An arginine on a strand of the target, a bacterial transcriptional accessory protein, is the most distinctive residue of this site, because aspartates from both chains of the antibody Fv pair with it. Around it lie two loop segments, one bearing a tyrosine and the other running through methionine, proline, glycine, glutamine and glutamate.

Target sequence: MNEKNQPQPQNLKVEVPNEEGFIKYSNFVIVSHSPEELVIDFARIMPGQEGAKVVSRIVMTPKNAKMFMKALENNIENFEKKFGDIALPDNVGFNTPGGVIQ

Starting Fv: VH: QITLKESGPTLVKPTQTLTLTCTVSGFSLTDYTVNWIRQPPGKALEWLGVIYFSGGTDYNAAFMSRLTITKDNSKNQVVLTMNNMDPVDTATYYCARLDGDSVDDPEAYWGQGTLVTVSS VL: DIQMTQSPSSLSASVGDRVTITCKASQDVYSILAWYQQKPGKAPKLLIYDATDRATGVPDRFSGSGYGTDFTFTISSLQPEDIATYFCQQYFDLPFTFGQGTKLEIK

Backbone model:
């Protein structure tokens, strides 16, 4: 029941801004959540400077965050097929709501 | 108003030890790192090293055998000690708080510099 | 060490001209690059950080661009007070390293 004709498929136009400052380097990620949203803080830890600096904060619904996780996993698998396995440290800290990935 | 000011001798003889003091104001050394940088006349700036708010240090490998950076948080002072000075060490010496990628304060704070001449 | 090669070493331009200075890193520094202004006898002043972001209070005529190894600093309309030496700095890895500077003069 509730099944309707889908509109003609439309090409999704993806526009990447050509503005300077759009591209940021990150080597450190903090993930946290509430019941309604996940917050992904892309940060960096740099030598010779204090602490970590958040350079971009992205908020997603839990559904969109789960889809992002799967998309990232698939892309990394394709990367590893082409360029070889990515070695990770044995004891990466994934065990907190604000887990840190370096 | 955040300031850093270098002080110490302006003339040093070869083989002597240079000691420069950076006095800071407007921030706490327990919260921020401080760098030492020099500029030989007519040449590029050279990073010498950093002291972290925790008291740890990192040095440029080219100078680390004769370079020591220490601090006294209560006196707001960071001290550069460089042994065995040579005429090629003649330069303007700066202390600096380099927060160039800080979200809260995207500023860098440099002292005015002090020229140290090394000659017989 | 990451070497920063800056070009040109000096230049002379008229008020209102567009000025461009380039900086090339010997290896990838991503966006971790700053541009400074230093006037004779004065402390260096941060103009651009993270390759493209203006520091607080820096006029719009100053801009930075680039990513990776090739970076450009631009003054869109040169003003008399812009007489200075300009230099880039990478802060991606230790030791921090600097370009040799570009001395800017006004005709």
């Amino acid at each position: 029941m509730n099944e309707k004709n889908q509109p003609q498929p439309q090409n999704l136009k993806v526009e990447v801004p050509n503005e300077e400052g759009f591209i940021k380097y990150s080597n450190f990620v903090i993930v946290s959540h509430s019941p309604e949203e996940l917050v992904i803080d892309f940060a960096r830890i740099m030598p010779g400077q204090e602490g970590a600096k958040v350079v971009s904060r992205i908020v997603m619904t839990p559904k969109n965050a789960k889809m992002f996780m799967k998309a990232l996993e698939n892309n990394i698998e394709n990367f590893e097929k082409k360029f070889g396995d990515i070695a990770l440290p044995d004891n990466v800290g994934f065990n907190t709501p604000g887990g840190v990935i370096q | 108003q955040i300031t850093l000011k270098e002080s110490g001798p302006t003339l040093v003889k070869p083989t002597q030890t240079l000691t420069l003091t950076c006095t800071v104001s407007g921030f706490s050394l327990t919260d921020y790192t401080v760098n030492w940088i020099r500029q030989p006349p007519g040449k590029a700036l050279e990073w010498l090293g950093v002291i972290y708010f925790s008291g740890g240090t990192d040095y440029n490998a080219a100078f680390m055998s004769r370079l020591t950076i220490t601090k006294d948080n209560s006196k707001n002072q960071v001290v550069l000690t460089m042994n065995n000075m040579d005429p090629v060490d003649t330069a303007t010496y700066y202390c600096a708080r380099l927060d160039g990628d800080s979200v809260d304060d995207p500023e860098a704070y440099w002292g005015q510099g002090t020229l140290v001449t090394v000659s017989s | 060490d990451i070497q920063m090669t800056q070009s040109p070493s000096s230049l002379s331009a008229s008020v209102g001209d567009r000025v461009t200075i380039t900086c090339k890193a010997s290896q990838d520094v991503y966006s971790i690059l700053a541009w400074y202004q230093q006037k004779p006898g004065k402390a260096p002043k941060l103009l651009i950080y993270d390759a493209t972001d203006r520091a607080t209070g820096v006029p719009d005529r100053f801009s930075g661009s680039g990513y990776g190894t090739d970076f450009t600093f631009t003054i869109s309309s040169l003003q008399p007070e812009d007489i200075a030496t300009y230099f880039c700095q990478q802060y991606f890895d230790l030791p921090f390293t600097f370009g040799q500077g570009t001395k800017l003069e006004i005709k």

Every structure and binding effect described here is inferred by computation, and none has been measured. Numbering is sequential along each chain; antibody residues are marked heavy or light, and unmarked residues belong to the target.

At the start, that arginine, R44, forms salt bridges with heavy D101 and light D50. Light I32 and light F92 cover Y25 and M46, light L94 and light F96 meet P47, and heavy Y52 and heavy F53 lie against G48 and E50, respectively.

## Candidate 1: light I32E

The swap light I32E, in CDR-L1, is predicted to destabilize the complex severely. The isoleucine rests against Y25, R44 and M46, whereas the glutamate variant has no reliable docking geometry. An acid near R44 might look attractive, but this position probably needs to cover nonpolar surface, where burying a charge is costly.

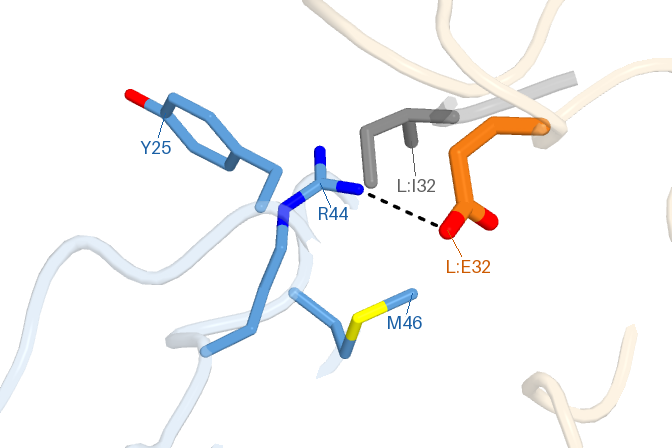
Light I32E beside Y25, R44 and M46, with the old side chain in gray, the new one in orange and target residues in blue. Only one of the repeated predictions is pictured each time, with dashes for its possible hydrogen bonds; only those that persist from model to model count as bonds in the text.

## Candidate 2: heavy G100F and light F96Y

With heavy G100F in CDR-H3 and light F96Y in CDR-L3, the modelled interface improves. The glycine has no lasting contact, but heavy F100 lies against Q49 and hydrogen-bonds to it through the main chain. Light F96 simply leans on P47, while the tyrosine, with its added hydroxyl, bonds to Q49 and the backbone of P47 and G48.

The backbones of heavy L98 and heavy D101 also engage Q49, and heavy D101 gains a salt bridge to K53. This network plausibly explains the gain, though neither swap can be credited alone. Both enter the working design.

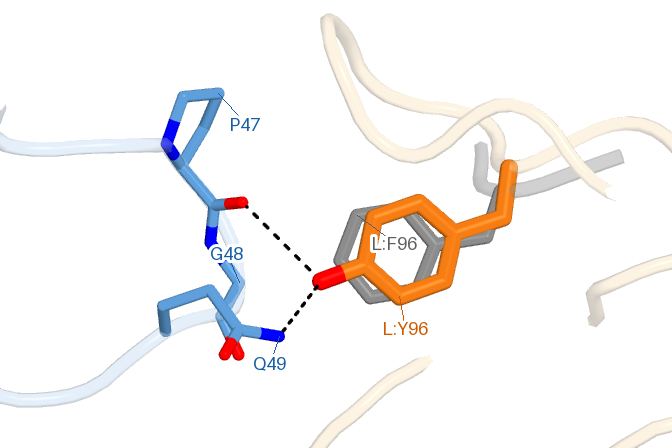
Light F96Y with target P47, G48 and Q49.

## Candidate 3: light I32F

The modelled interface deteriorates sharply with light I32F. In the working design the isoleucine touches Y25 and R44; with phenylalanine, the Fv cannot be placed with confidence. Hydrophobicity alone is apparently insufficient, and the ring may be too large for the space.

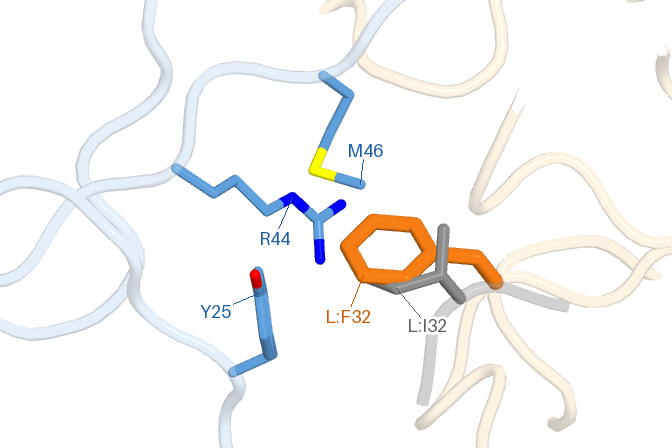
Light I32F with target Y25, R44 and M46.

## Candidate 4: light D53W

Light D53W, in CDR-L2, leaves predicted stability about the same and is not kept. The aspartate's salt bridge to K24 disappears, and the tryptophan finds no consistent partner. The bridges from light D50 to K24 and heavy D101 to K53 also go, suggesting that these lysine pairings contribute little, as is common for ion pairs exposed to water.

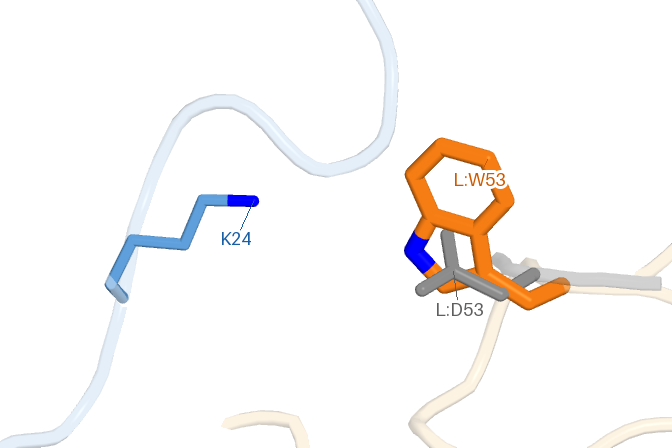
Light D53W with target K24.

## Candidate 5: heavy L98S

Heavy L98S, in CDR-H3, is predicted to destabilize the complex, so the leucine stays. Either residue bonds to Q49 through its backbone, and the contacts therefore do not explain the loss. The leucine side chain may help support the loop's shape.

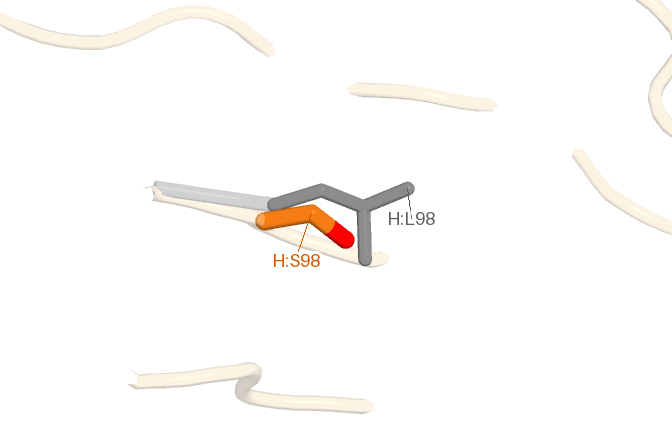
Heavy L98S, with no target residue near enough to be drawn.

## Candidate 6: light I32W and light Y96N

When light I32W is combined with light Y96N, the modelled interface deteriorates greatly. No dependable arrangement emerges to replace the isoleucine's packing on Y25 and R44 or the tyrosine's bonds to P47, G48 and Q49. Crowding by tryptophan would fit the phenylalanine result, but the shorter asparagine may also fall short of its partners. Both swaps are dropped.

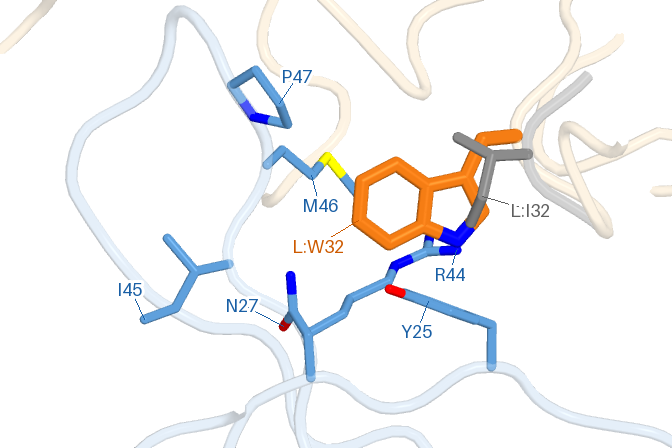
Light I32W among target residues including Y25, R44 and M46.

## Candidate 7: heavy T33S

Predicted stability is essentially unchanged by heavy T33S in CDR-H1. The threonine only grazes G48 and E50. Serine makes a hydrogen bond to E50, but heavy Y52 loses its contact with that glutamate, and the effects may cancel. The working design keeps threonine.

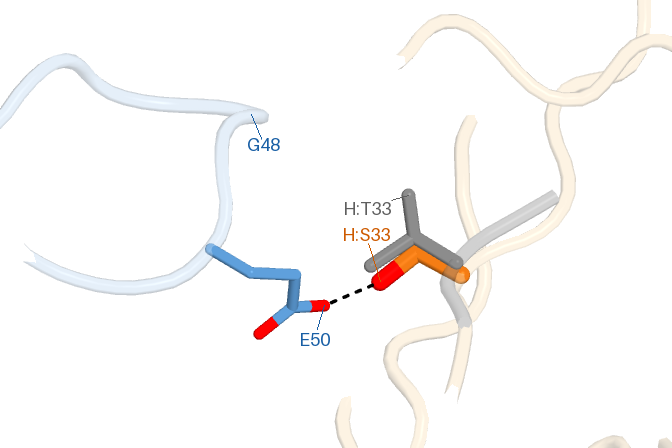
Heavy T33S with target G48 and E50.

## Candidate 8: light S31D

Light S31D, in CDR-L1, is predicted to stabilize the complex and is carried forward. The serine sits at the margin of I23, K24, Y25 and R44, whereas the aspartate hydrogen-bonds to the Y25 backbone. A carboxylate is a good acceptor for a backbone amide and probably suits the nearby positive charge too.

Heavy D101 settles against Q49 while losing its bridge to K53, and light D50 and light D53 both release K24. A gain despite those losses again suggests that the lysine pairings are dispensable.

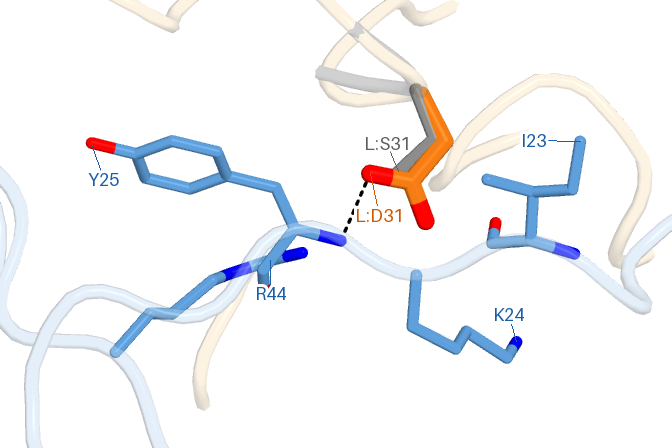
Light S31D with target I23, K24, Y25 and R44.

## Candidate 9: light F92E

With light F92E in CDR-L3, the modelled interface deteriorates. The ring covers Y25 and M46, while the glutamate merely brushes P47. Heavy F100 stops packing against Q49, and heavy D101 loses its R44 bridge and its contact with K53. New heavy-chain hydrogen bonds to E50 and G51 apparently cannot make up for these losses and the uncovered hydrophobic patch, so the phenylalanine stays.

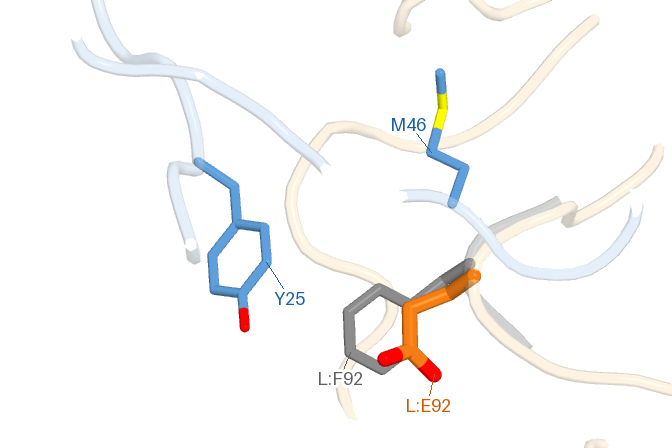
Light F92E with target Y25 and M46.

## Candidate 10: heavy F53S

The modelled interface improves with heavy F53S in CDR-H2. Phenylalanine only rests against E50, but serine hydrogen-bonds to it through both side chain and backbone, and heavy D101 gains packing against R44. A small donor is probably a better neighbour for a carboxylate than a nonpolar ring is. The swap joins the working design.

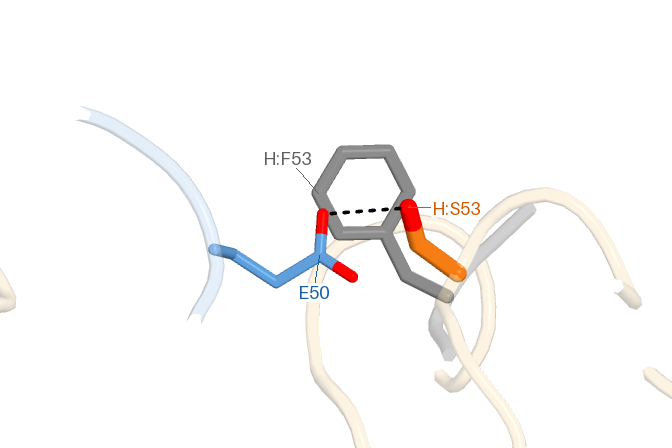
Heavy F53S with target E50.

## Candidate 11: heavy T33V and heavy D101L

Together, heavy T33V and heavy D101L make no appreciable difference to predicted stability. Valine touches E50, as the threonine now does. Leucine preserves the aspartate's packing against R44, Q49 and K53, but gives up the R44 salt bridge and the backbone bond to Q49. Heavy F100 also loses a backbone bond to K53, while light Y96 regains one to G48.

Filling the space at heavy 101 may matter as much as charge, although compensation by the valine cannot be excluded. Neither swap is retained.

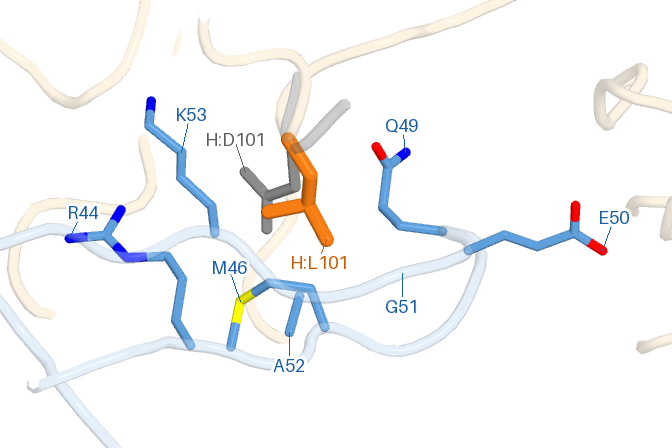
Heavy D101L among target residues including R44, Q49 and K53.

## Candidate 12: light D31I and light Y91R

The modelled interface holds about level under light D31I and light Y91R. By now light D31 forms a salt bridge with R44, which isoleucine exchanges for packing against I23 and K24. In CDR-L3, the tyrosine scarcely reaches R44, and the arginine only skims M46, P47 and Q49.

Q49 loses its contacts with heavy L98 and heavy F100 but gains others with heavy T33 and heavy D101. This looks like an even trade, and the working design stays as it is.

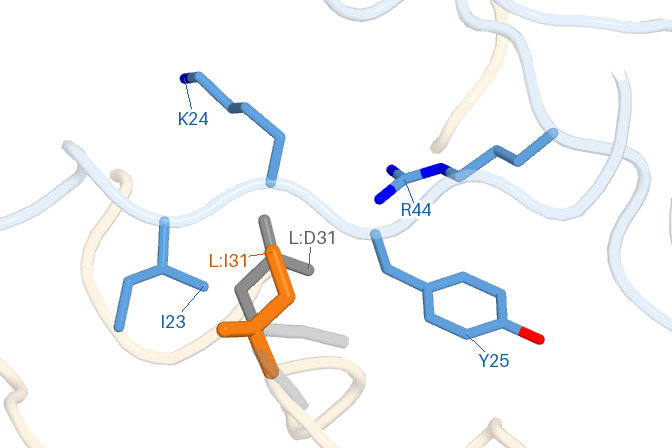
Light D31I with target I23, K24, Y25 and R44.

## Candidate 13: light L94Y

Light L94Y, in CDR-L3, is predicted to destabilize the complex. Leucine fits against P47 and G48; tyrosine keeps the P47 contact and bonds to the G48 backbone. However, heavy Y52 loses both its bond and its packing at G48, and heavy T33 parts from E50. The larger ring seems to compete with the heavy chain for this loop, and leucine is retained.

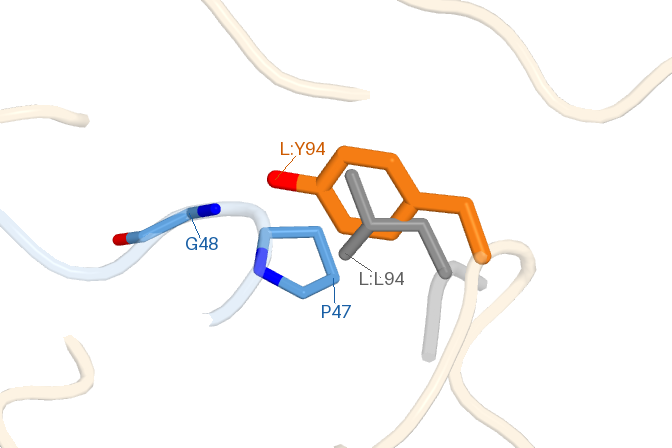
Light L94Y with target P47 and G48.

## Candidate 14: heavy D99E

Heavy D99E, in CDR-H3, is roughly neutral for predicted binding and is not adopted. The aspartate hardly meets Q49, and the longer glutamate brings its charge close to that of E50. Heavy F100 loses its bond to K53 and heavy D101 its packing on R44, while light Y96 bonds to the G48 backbone. Any repulsion appears mild or offset.

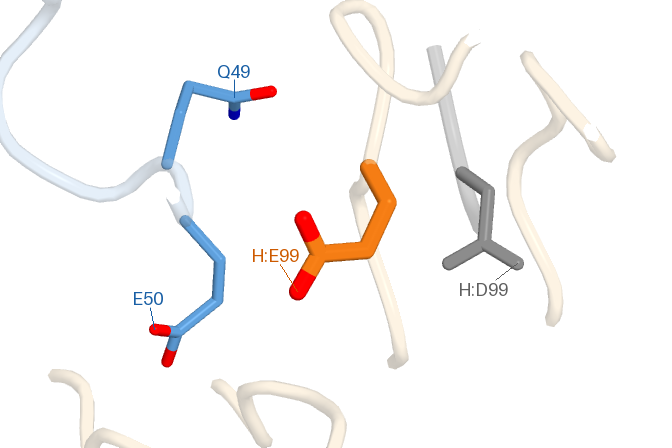
Heavy D99E with target Q49 and E50.

## Candidate 15: heavy Y52R and light L94V

Pairing heavy Y52R in CDR-H2 with light L94V is predicted to destabilize the complex. The tyrosine lies against G48 and bonds to its backbone, whereas arginine makes only glancing contact with E50. Valine still reaches P47 but no longer G48. The heavy F100 bond to K53 and heavy D101 packing on R44 also lapse. Both swaps uncover G48, a likely cause that cannot be assigned to either alone, and neither is kept.

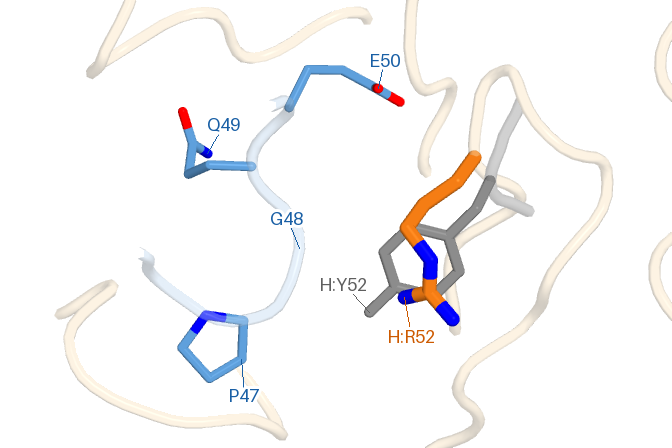
Heavy Y52R with target P47, G48, Q49 and E50.

## The resulting design

The best design of the series is candidate 10, carrying heavy F53S, heavy G100F, light S31D and light F96Y. Its complex is predicted to be far more favorable than the starting one, with moderate confidence in the modelled interface.

Final Fv: VH: QITLKESGPTLVKPTQTLTLTCTVSGFSLTDYTVNWIRQPPGKALEWLGVIYSSGGTDYNAAFMSRLTITKDNSKNQVVLTMNNMDPVDTATYYCARLDFDSVDDPEAYWGQGTLVTVSS VL: DIQMTQSPSSLSASVGDRVTITCKASQDVYDILAWYQQKPGKAPKLLIYDATDRATGVPDRFSGSGYGTDFTFTISSLQPEDIATYFCQQYFDLPYTFGQGTKLEIK

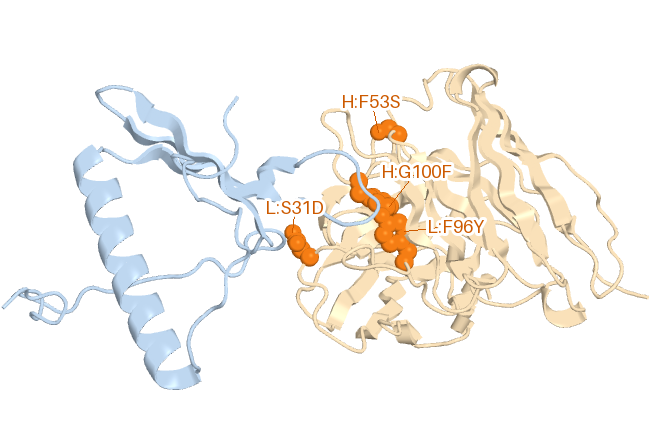
The whole final complex, with the target in pale blue, the binder in pale orange and side chains that differ from the start as orange spheres.

## What this target wants

Over Y25, M46 and the flank of R44, the predictions favor well-fitted hydrophobic cover from isoleucine at light 32 and phenylalanine at light 92. They favor an aspartate next door at light 31, within reach of the Y25 backbone or R44. Light D50 and heavy D101 also pair with R44, though the latter's charge may be replaceable.

Along the loop from P47 to E50, they favor hydrogen bonds backed by close packing: tyrosine at heavy 52 and leucine at light 94 around G48, the combination of light Y96 and heavy F100 around Q49, and a small hydroxyl side chain at heavy 53 for E50. Leucine is preferred to serine at heavy 98, even though its contact is through the backbone.

The predictions argue against acids on the hydrophobic patch, aromatic bulk at light 32 or light 94, and changes that pull heavy Y52 off G48. They offer little reason to pursue salt bridges to K24 or K53.